# Fitting a helical minibinder to a phosphoribosylanthranilate isomerase

An arginine reaches out from a loop of our target, N-(5'-phosphoribosyl)anthranilate isomerase from Armatimonadota, an enzyme of tryptophan biosynthesis. The site around it includes a hydrophobic patch and several loops rich in glycine and polar side chains.

Target sequence: MTRVKICGITNREDAEAAAAYGADALGFIAVPHSPRFVSPERFEEIAAQPPLFVKRVVVVMHPEDANNYPADYIQYYHETTDKGQSRRNTHWRIKCFRMKDASTLDEIQAFSDPVSALLLDTYHKDKLGGAGETFNWDLAVEAKRLSGKAIILAGGLTPENVADALEAVRPECVDVASGVESSPGVKDHAKVKAFIKAVRAWDARQS

Starting minibinder, 70 residues: MEELSEDLGRIYDKVVNRELSELSPEELYRQLVEELEDLREEYMEEFPEYKELLEFNFDDARQDIDDAFS

Structure prediction before any mutation:
Amino acid sequence: MTRVKICGITNREDAEAAAAYGADALGFIAVPHSPRFVSPERFEEIAAQPPLFVKRVVVVMHPEDANNYPADYIQYYHETTDKGQSRRNTHWRIKCFRMKDASTLDEIQAFSDPVSALLLDTYHKDKLGGAGETFNWDLAVEAKRLSGKAIILAGGLTPENVADALEAVRPECVDVASGVESSPGVKDHAKVKAFIKAVRAWDARQS
Amino acid sequence: MEELSEDLGRIYDKVVNRELSELSPEELYRQLVEELEDLREEYMEEFPEYKELLEFNFDDARQDIDDAFS
């Protein structure tokens, strides 16, 4: 069964809708200047009592930036600047890689920290150099093989393309933010429902 | 760096209100990508110490443009 993470939650109504449609995790962005930024106080208002069986994931640049977010998982891009500080927290970790090219695979292969999963962001292609679309998914397949870790596939997923991504990568989880939004930080509930239904339909075909 | 949210916000507003534009969707897409990438270069040159934060926010904004025009 493929798990579904809905990222960039900024309000309770969207959190409740995502959970009701069957999201397995909700993401909260704690990166300054993001239009989806959620302060620790706002996180508490939205997520103090999470929906039943739904994990809360806080997204940060460095693990120590999550210290004031009592989330279930810390999703991070870069190593801690103070490794001792972050390791005292009980949060589970998800390491993000931006899948630029084959050099990212070398980074993944060298990565040895104990994390629950890797998140692979596969969208950001240079328009000038770009073939640019399916390359990321081939790299995601290789990253899964090289790391031996659970994969969260992200980057440009939509209700319309997620089944193709599942077929190509067979990740343990899919992540979506803007692909199910009406504007930055505001979920379109029909798109959220459609995204989750597309994942569940694909899973049902595999059994 | 305090202006980053406002500068990106102006791009986001154009994305949200894209149906009001006099430009074709293709022309508007190209203009927004160019505006975003010009802005990225300016911030990266002026604030190289914030490279990681800038990469996050500009890549996220690029994704918002690409999804809106897909």

That arginine is R36, and it faces D60 and D64 on the binder's third helix. This helix supplies most of the interface, with further contacts from helices 1 and 2. The structures and all gains or losses in binding come from computation, with nothing measured at the bench.

## 1. V33N, E55S and D59A

What happens if we combine V33N on helix 2 with E55S and D59A on helix 3? Predicted binding is reduced. Binder V33 packed against target K127, and binder D59 formed a salt bridge with target R98. The mutant loses both interactions, along with a glancing contact at position 55. The missing bridge is a plausible cause, though the changes cannot be separated. We keep the starting design.

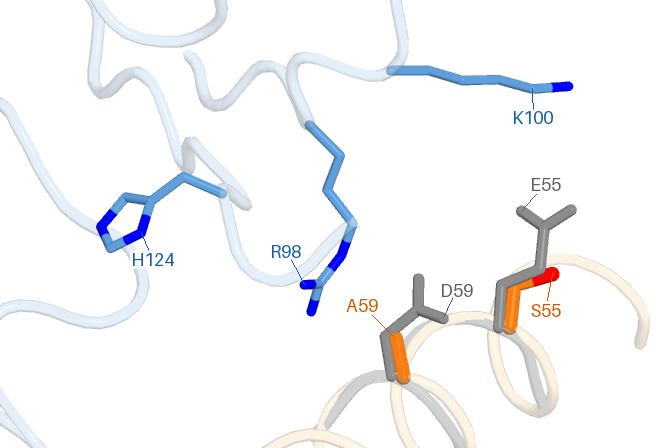
D59A and E55S near target R98, K100 and H124, with old side chains in gray, new ones in orange and target residues in blue. These views use one predicted model apiece and draw its polar contacts as dashes; some don't hold up in repeat predictions, and the text doesn't count them.

## 2. D67N

Does D67N, near the end of helix 3, make a difference? Predicted binding is essentially unchanged. The aspartate hydrogen-bonds to target S178 and the backbone of G179, while the asparagine bonds to the backbone of S178. A neutral polar group of similar size apparently serves about as well. With nothing gained, D67 stays.

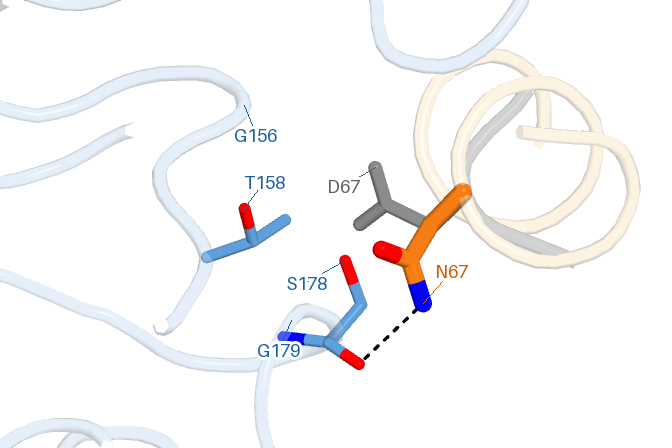
D67N beside target S178 and G179.

## 3. F56P

How does F56P, within helix 3, fare? It is expected to reduce affinity sharply. The phenylalanine ring rests against the hydrophobic patch of target I29, V31, M61 and Y77, and the mutant cannot be placed reliably on the target. Proline both removes that ring and tends to break helices, so either effect could be responsible.

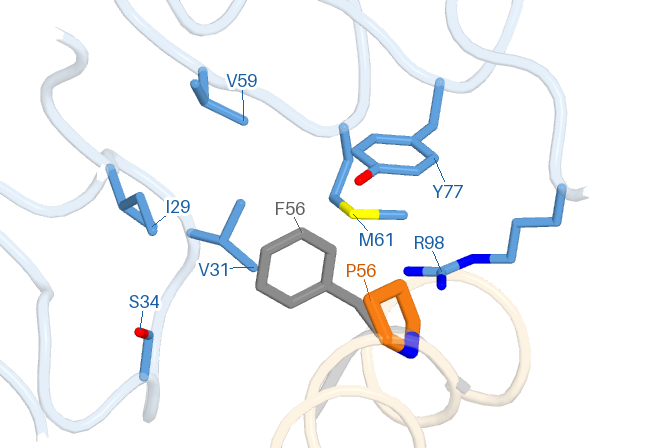
F56P overlaid on the earlier pose, among target I29, V31, M61 and Y77.

## 4. D64T

What would you expect from D64T, farther along the same helix? Predicted binding is improved. The aspartate made a salt bridge with target R36 but also lay near the negative charge of target E181. Threonine still engages R36, now through a hydrogen bond, and probably gains by removing the repulsion. This mutant becomes the best design so far.

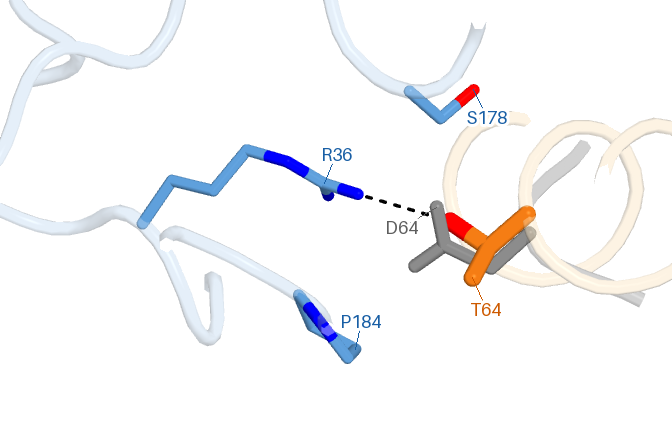
D64T with target R36, S178 and P184.

## 5. D60E

And if D60E lengthens an acid on helix 3 by one carbon? Predicted binding is greatly reduced. Binder D60 formed a salt bridge with target R36, and with glutamate no dependable complex emerges. Since the charge is the same, the longer side chain may fit poorly among its present neighbours.

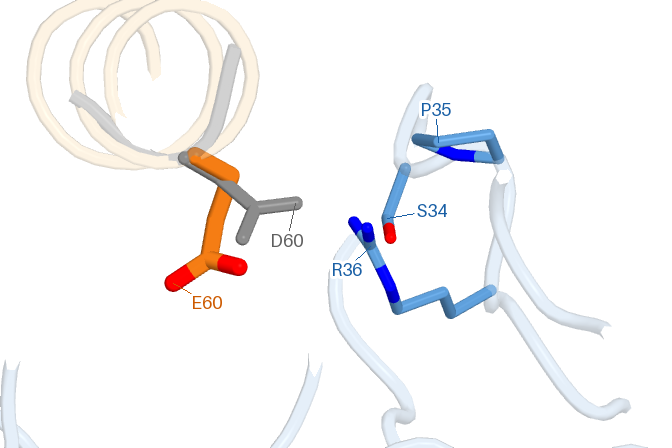
D60E overlaid on the earlier pose, beside target S34, P35 and R36.

## 6. E37V

What does E37V do on helix 2? A large loss of affinity is expected. Binder E37 sat close to target D126, so removing its charge might have relieved a repulsion, yet the mutant's position on the target becomes uncertain. The contacts do not explain this, although valine's poor fit to helices may contribute.

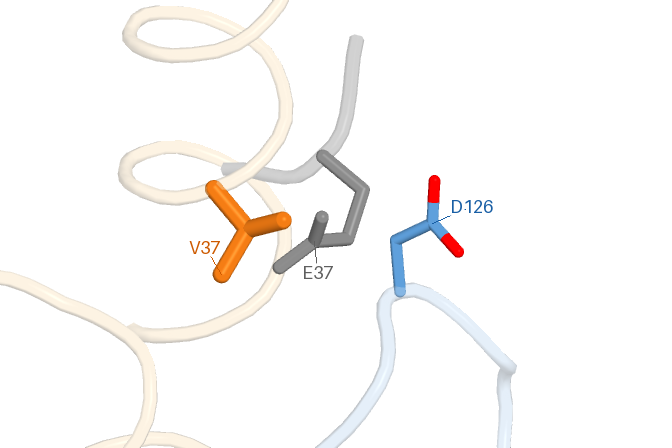
E37V overlaid on the earlier pose, near target D126.

## 7. R30A, N57S and D60H

Where do we end up with R30A on helix 2 plus N57S and D60H on helix 3? Predicted binding falls steeply, and no convincing arrangement is found. Binder R30 only grazed target L128, but N57 hydrogen-bonded to the backbone of target P32 and S34, and D60 paired with R36. A shorter serine and a histidine with no negative charge could both disturb contact with this loop, though neither is tested alone.

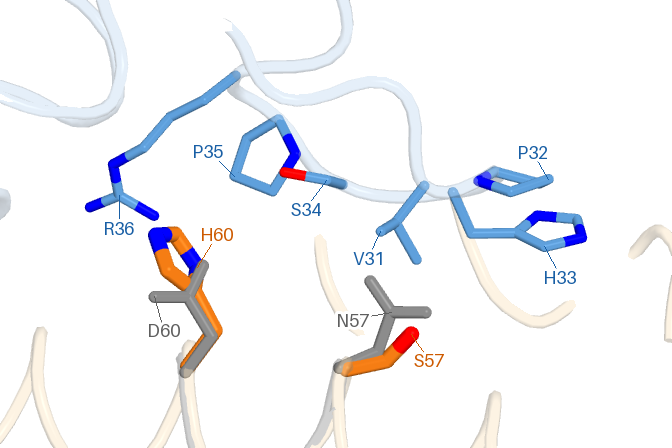
N57S and D60H overlaid on the earlier pose, along target V31 to R36.

## 8. D60N, R62Y and D66E

What about D60N, R62Y and D66E, all on helix 3? Together they are expected to reduce affinity greatly, and the binder's placement is unresolved. Binder R62 and D66 had only faint contacts around target H124. Suspicion therefore falls on D60N, whose amide cannot form a salt bridge with target R36, but its companions may share the blame.

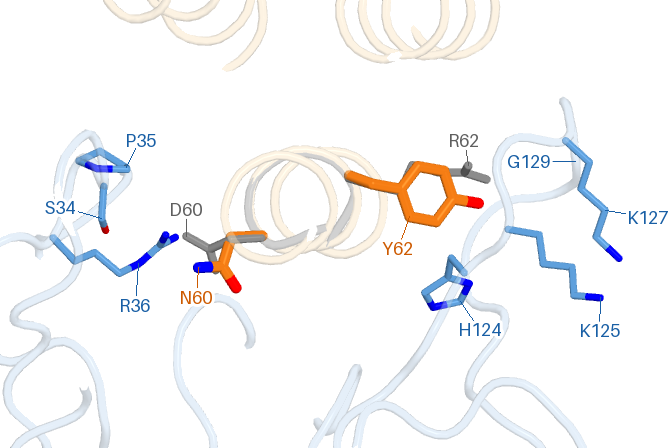
D60N and R62Y overlaid on the earlier pose, with target R36, H124 and K127.

## 9. Y12R, L53E and D67L

How does the binder respond to Y12R on helix 1 with L53E and D67L on helix 3? Predicted binding is much reduced. Binder Y12 lay against target P35 and P184, which the arginine hardly reaches. Position 53 still meets target P32, and L67 touches S178 but loses the aspartate's hydrogen bonds. The whole binder shifts, breaking the bonds from its S5 to target H33 and from its T64 to R36.

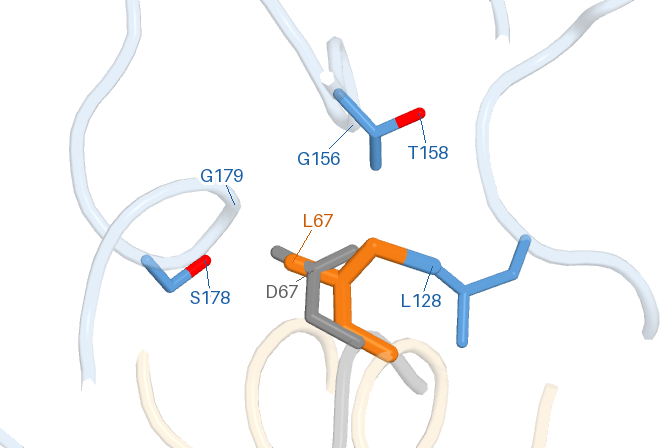
D67L near target T158, S178 and G179.

## 10. D60Y

What follows when D60Y puts an aromatic ring on helix 3? Expected affinity drops a long way. The salt bridge to target R36 is no longer possible, and the mutant has no trustworthy bound structure. Lost charge and added bulk are both likely causes.

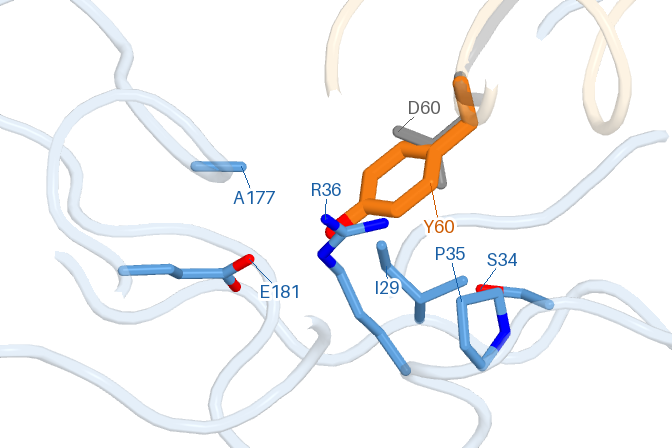
D60Y overlaid on the earlier pose, among target I29, R36 and E181.

## 11. K51R

Does K51R, early in helix 3, matter? It is expected to enhance affinity. The lysine had no lasting contact with the target, and the arginine lies near target K100, another positive charge, so the contacts offer no explanation for the gain. K51R joins D64T in the best design so far.

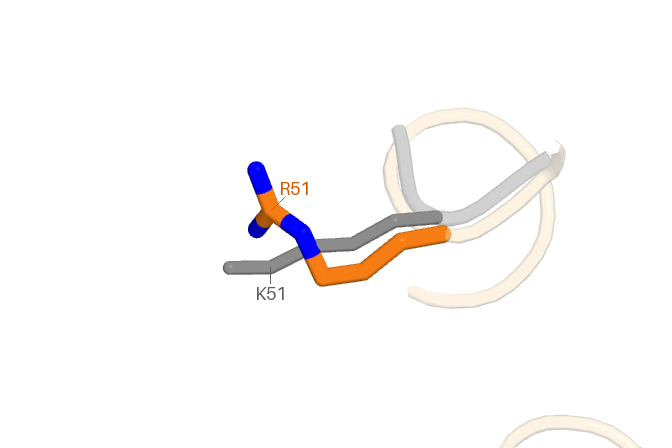
K51R, with no target residue close enough to be drawn.

## 12. E55K

What if E55K reverses a charge one helical turn along? Predicted binding is severely reduced. In the best design so far, binder E55 forms a salt bridge with target K100, whereas the mutant cannot be positioned with any certainty. A lysine here would face target K100 and R98, making repulsion a reasonable inference.

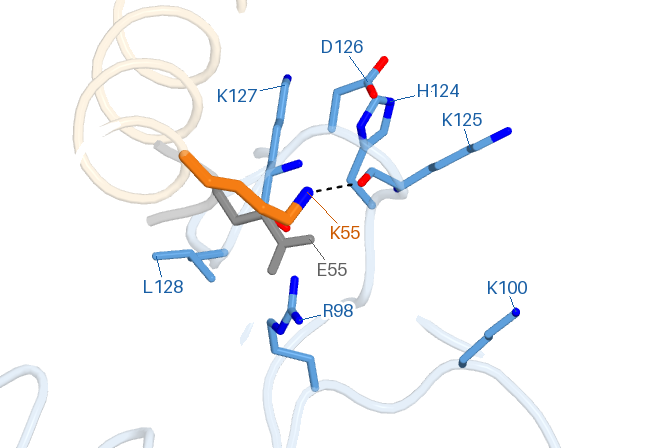
E55K with target R98, K100 and H124.

## 13. E55L, D59E and D60E

How do E55L, D59E and D60E behave together on helix 3? Predicted binding is improved, and all three are carried forward. Binder L55 trades the bridge to target K100 for packing against R98 and Y123. E59 gives up the bridge to R98, stays against Y123 and hydrogen-bonds to the side chain and backbone of target H124. E60 keeps the R36 bridge and adds a hydrogen bond to target S34. Elsewhere, binder V33 and E37 settle against target K127, and binder R62 bonds to the backbone of D126.

Recall that D60E alone greatly reduced predicted binding. The changes at 55 and 59, or the earlier K51R, may seat the helix so that the longer acid fits. No single change can take the credit.

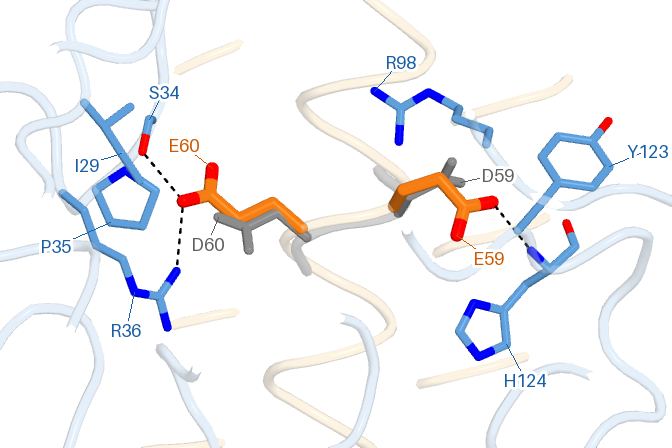
D59E and D60E with target S34, R36, Y123 and H124.

## 14. L55E, N57V and D67R

What comes of L55E, N57V and D67R on that same helix? The mutant is expected to reduce affinity markedly, and it yields no reliable complex. Glutamate replaces the leucine that lay against target R98 and Y123, valine cannot make N57's side-chain hydrogen bonds, and arginine is far longer than the aspartate beside target S178 and G179. Glutamate at 55 served in earlier designs, so the other changes seem likelier causes.

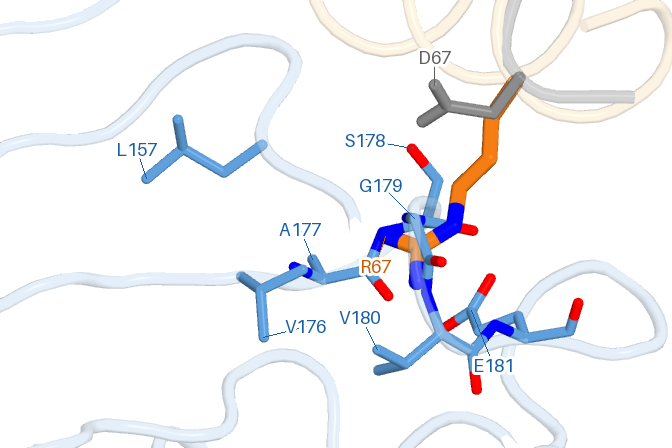
D67R overlaid on the earlier pose, near target S178, G179 and E181.

## 15. E34W

What is the effect of E34W on helix 2? Predicted binding is far weaker. The glutamate merely brushed target K127, and the tryptophan finds no consistent partner. Binder L53 gains packing against target P32, but V33 and E37 lose theirs with K127, as does L55 with R98. The bulky ring may act indirectly, by altering how the helices sit.

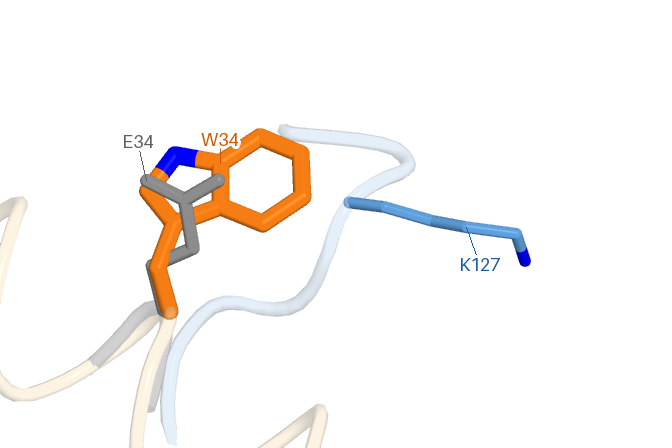
E34W near target K127.

## 16. V33T, L53M and D67N

How would you judge V33T on helix 2 with L53M and D67N on helix 3? Predicted binding is heavily reduced, leaving the binder's orientation in doubt. Threonine adds a hydroxyl where V33 met target K127, and methionine replaces a leucine that skimmed target V31, P32, H33 and M61. D67N was tolerated alone, but in an earlier design, so we cannot clear it here.

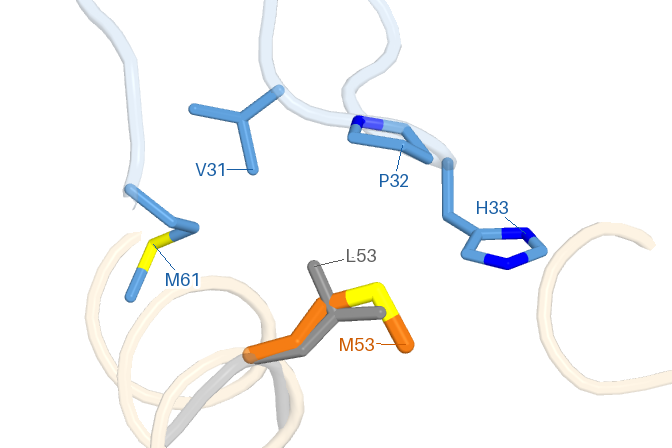
L53M overlaid on the earlier pose, beside target V31, P32, H33 and M61.

## 17. D67L

What does D67L do by itself at the end of helix 3? It is expected to reduce affinity by a wide margin, and no well-defined complex results. Leucine's side chain cannot hydrogen-bond to target S178 or G179. Given the earlier tolerance of asparagine, polarity seems to matter more here than charge.

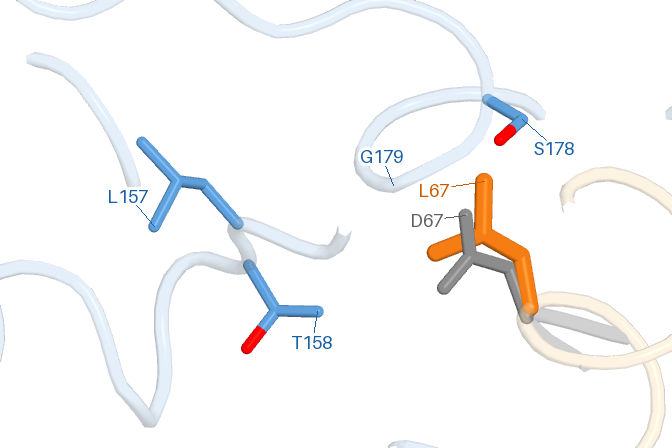
D67L overlaid on the earlier pose, beside target T158, S178 and G179.

## What this target wants from a binder

The best design overall is mutant 13, which carries K51R, E55L, D59E, D60E and D64T. Its predicted binding is greatly improved over the start, and its interface is modelled with confidence.

Final sequence: MEELSEDLGRIYDKVVNRELSELSPEELYRQLVEELEDLREEYMEEFPEYRELLLFNFEEARQTIDDAFS

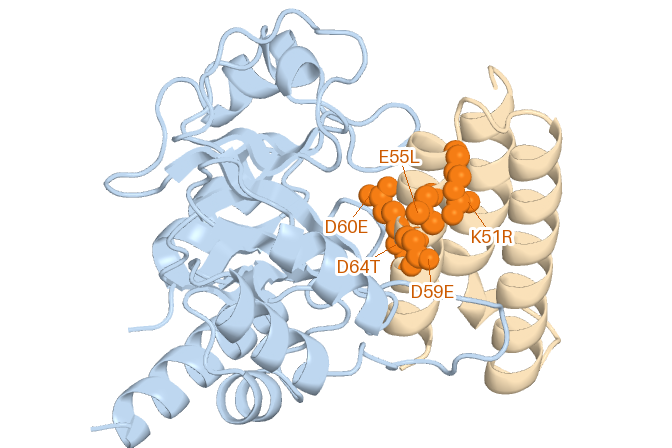
The final complex, with the target in pale blue, the binder in pale orange and side chains that differ from the start as orange spheres.

The predictions favor an interface built on helix 3, with F56 against the hydrophobic patch and N57 bonded to the backbone of target P32 and S34. Target R36 is best met by an acid at binder position 60 and a neutral hydrogen-bonding residue at 64. Glutamate at 60 is favored only in the design that also has R51, L55 and E59, the last two lying against target Y123. Position 67 calls for a small polar side chain to meet target S178 and G179. On the other helices, the favored design keeps Y12 against target P35 and P184, and V33 and E37 against K127.

The predictions argue against proline at 56, lysine at 55, leucine at 67, valine at 37, tryptophan at 34 and loss of the acid at 60. They also favor judging neighbouring changes together, since a side chain that fails in one setting can fit in another.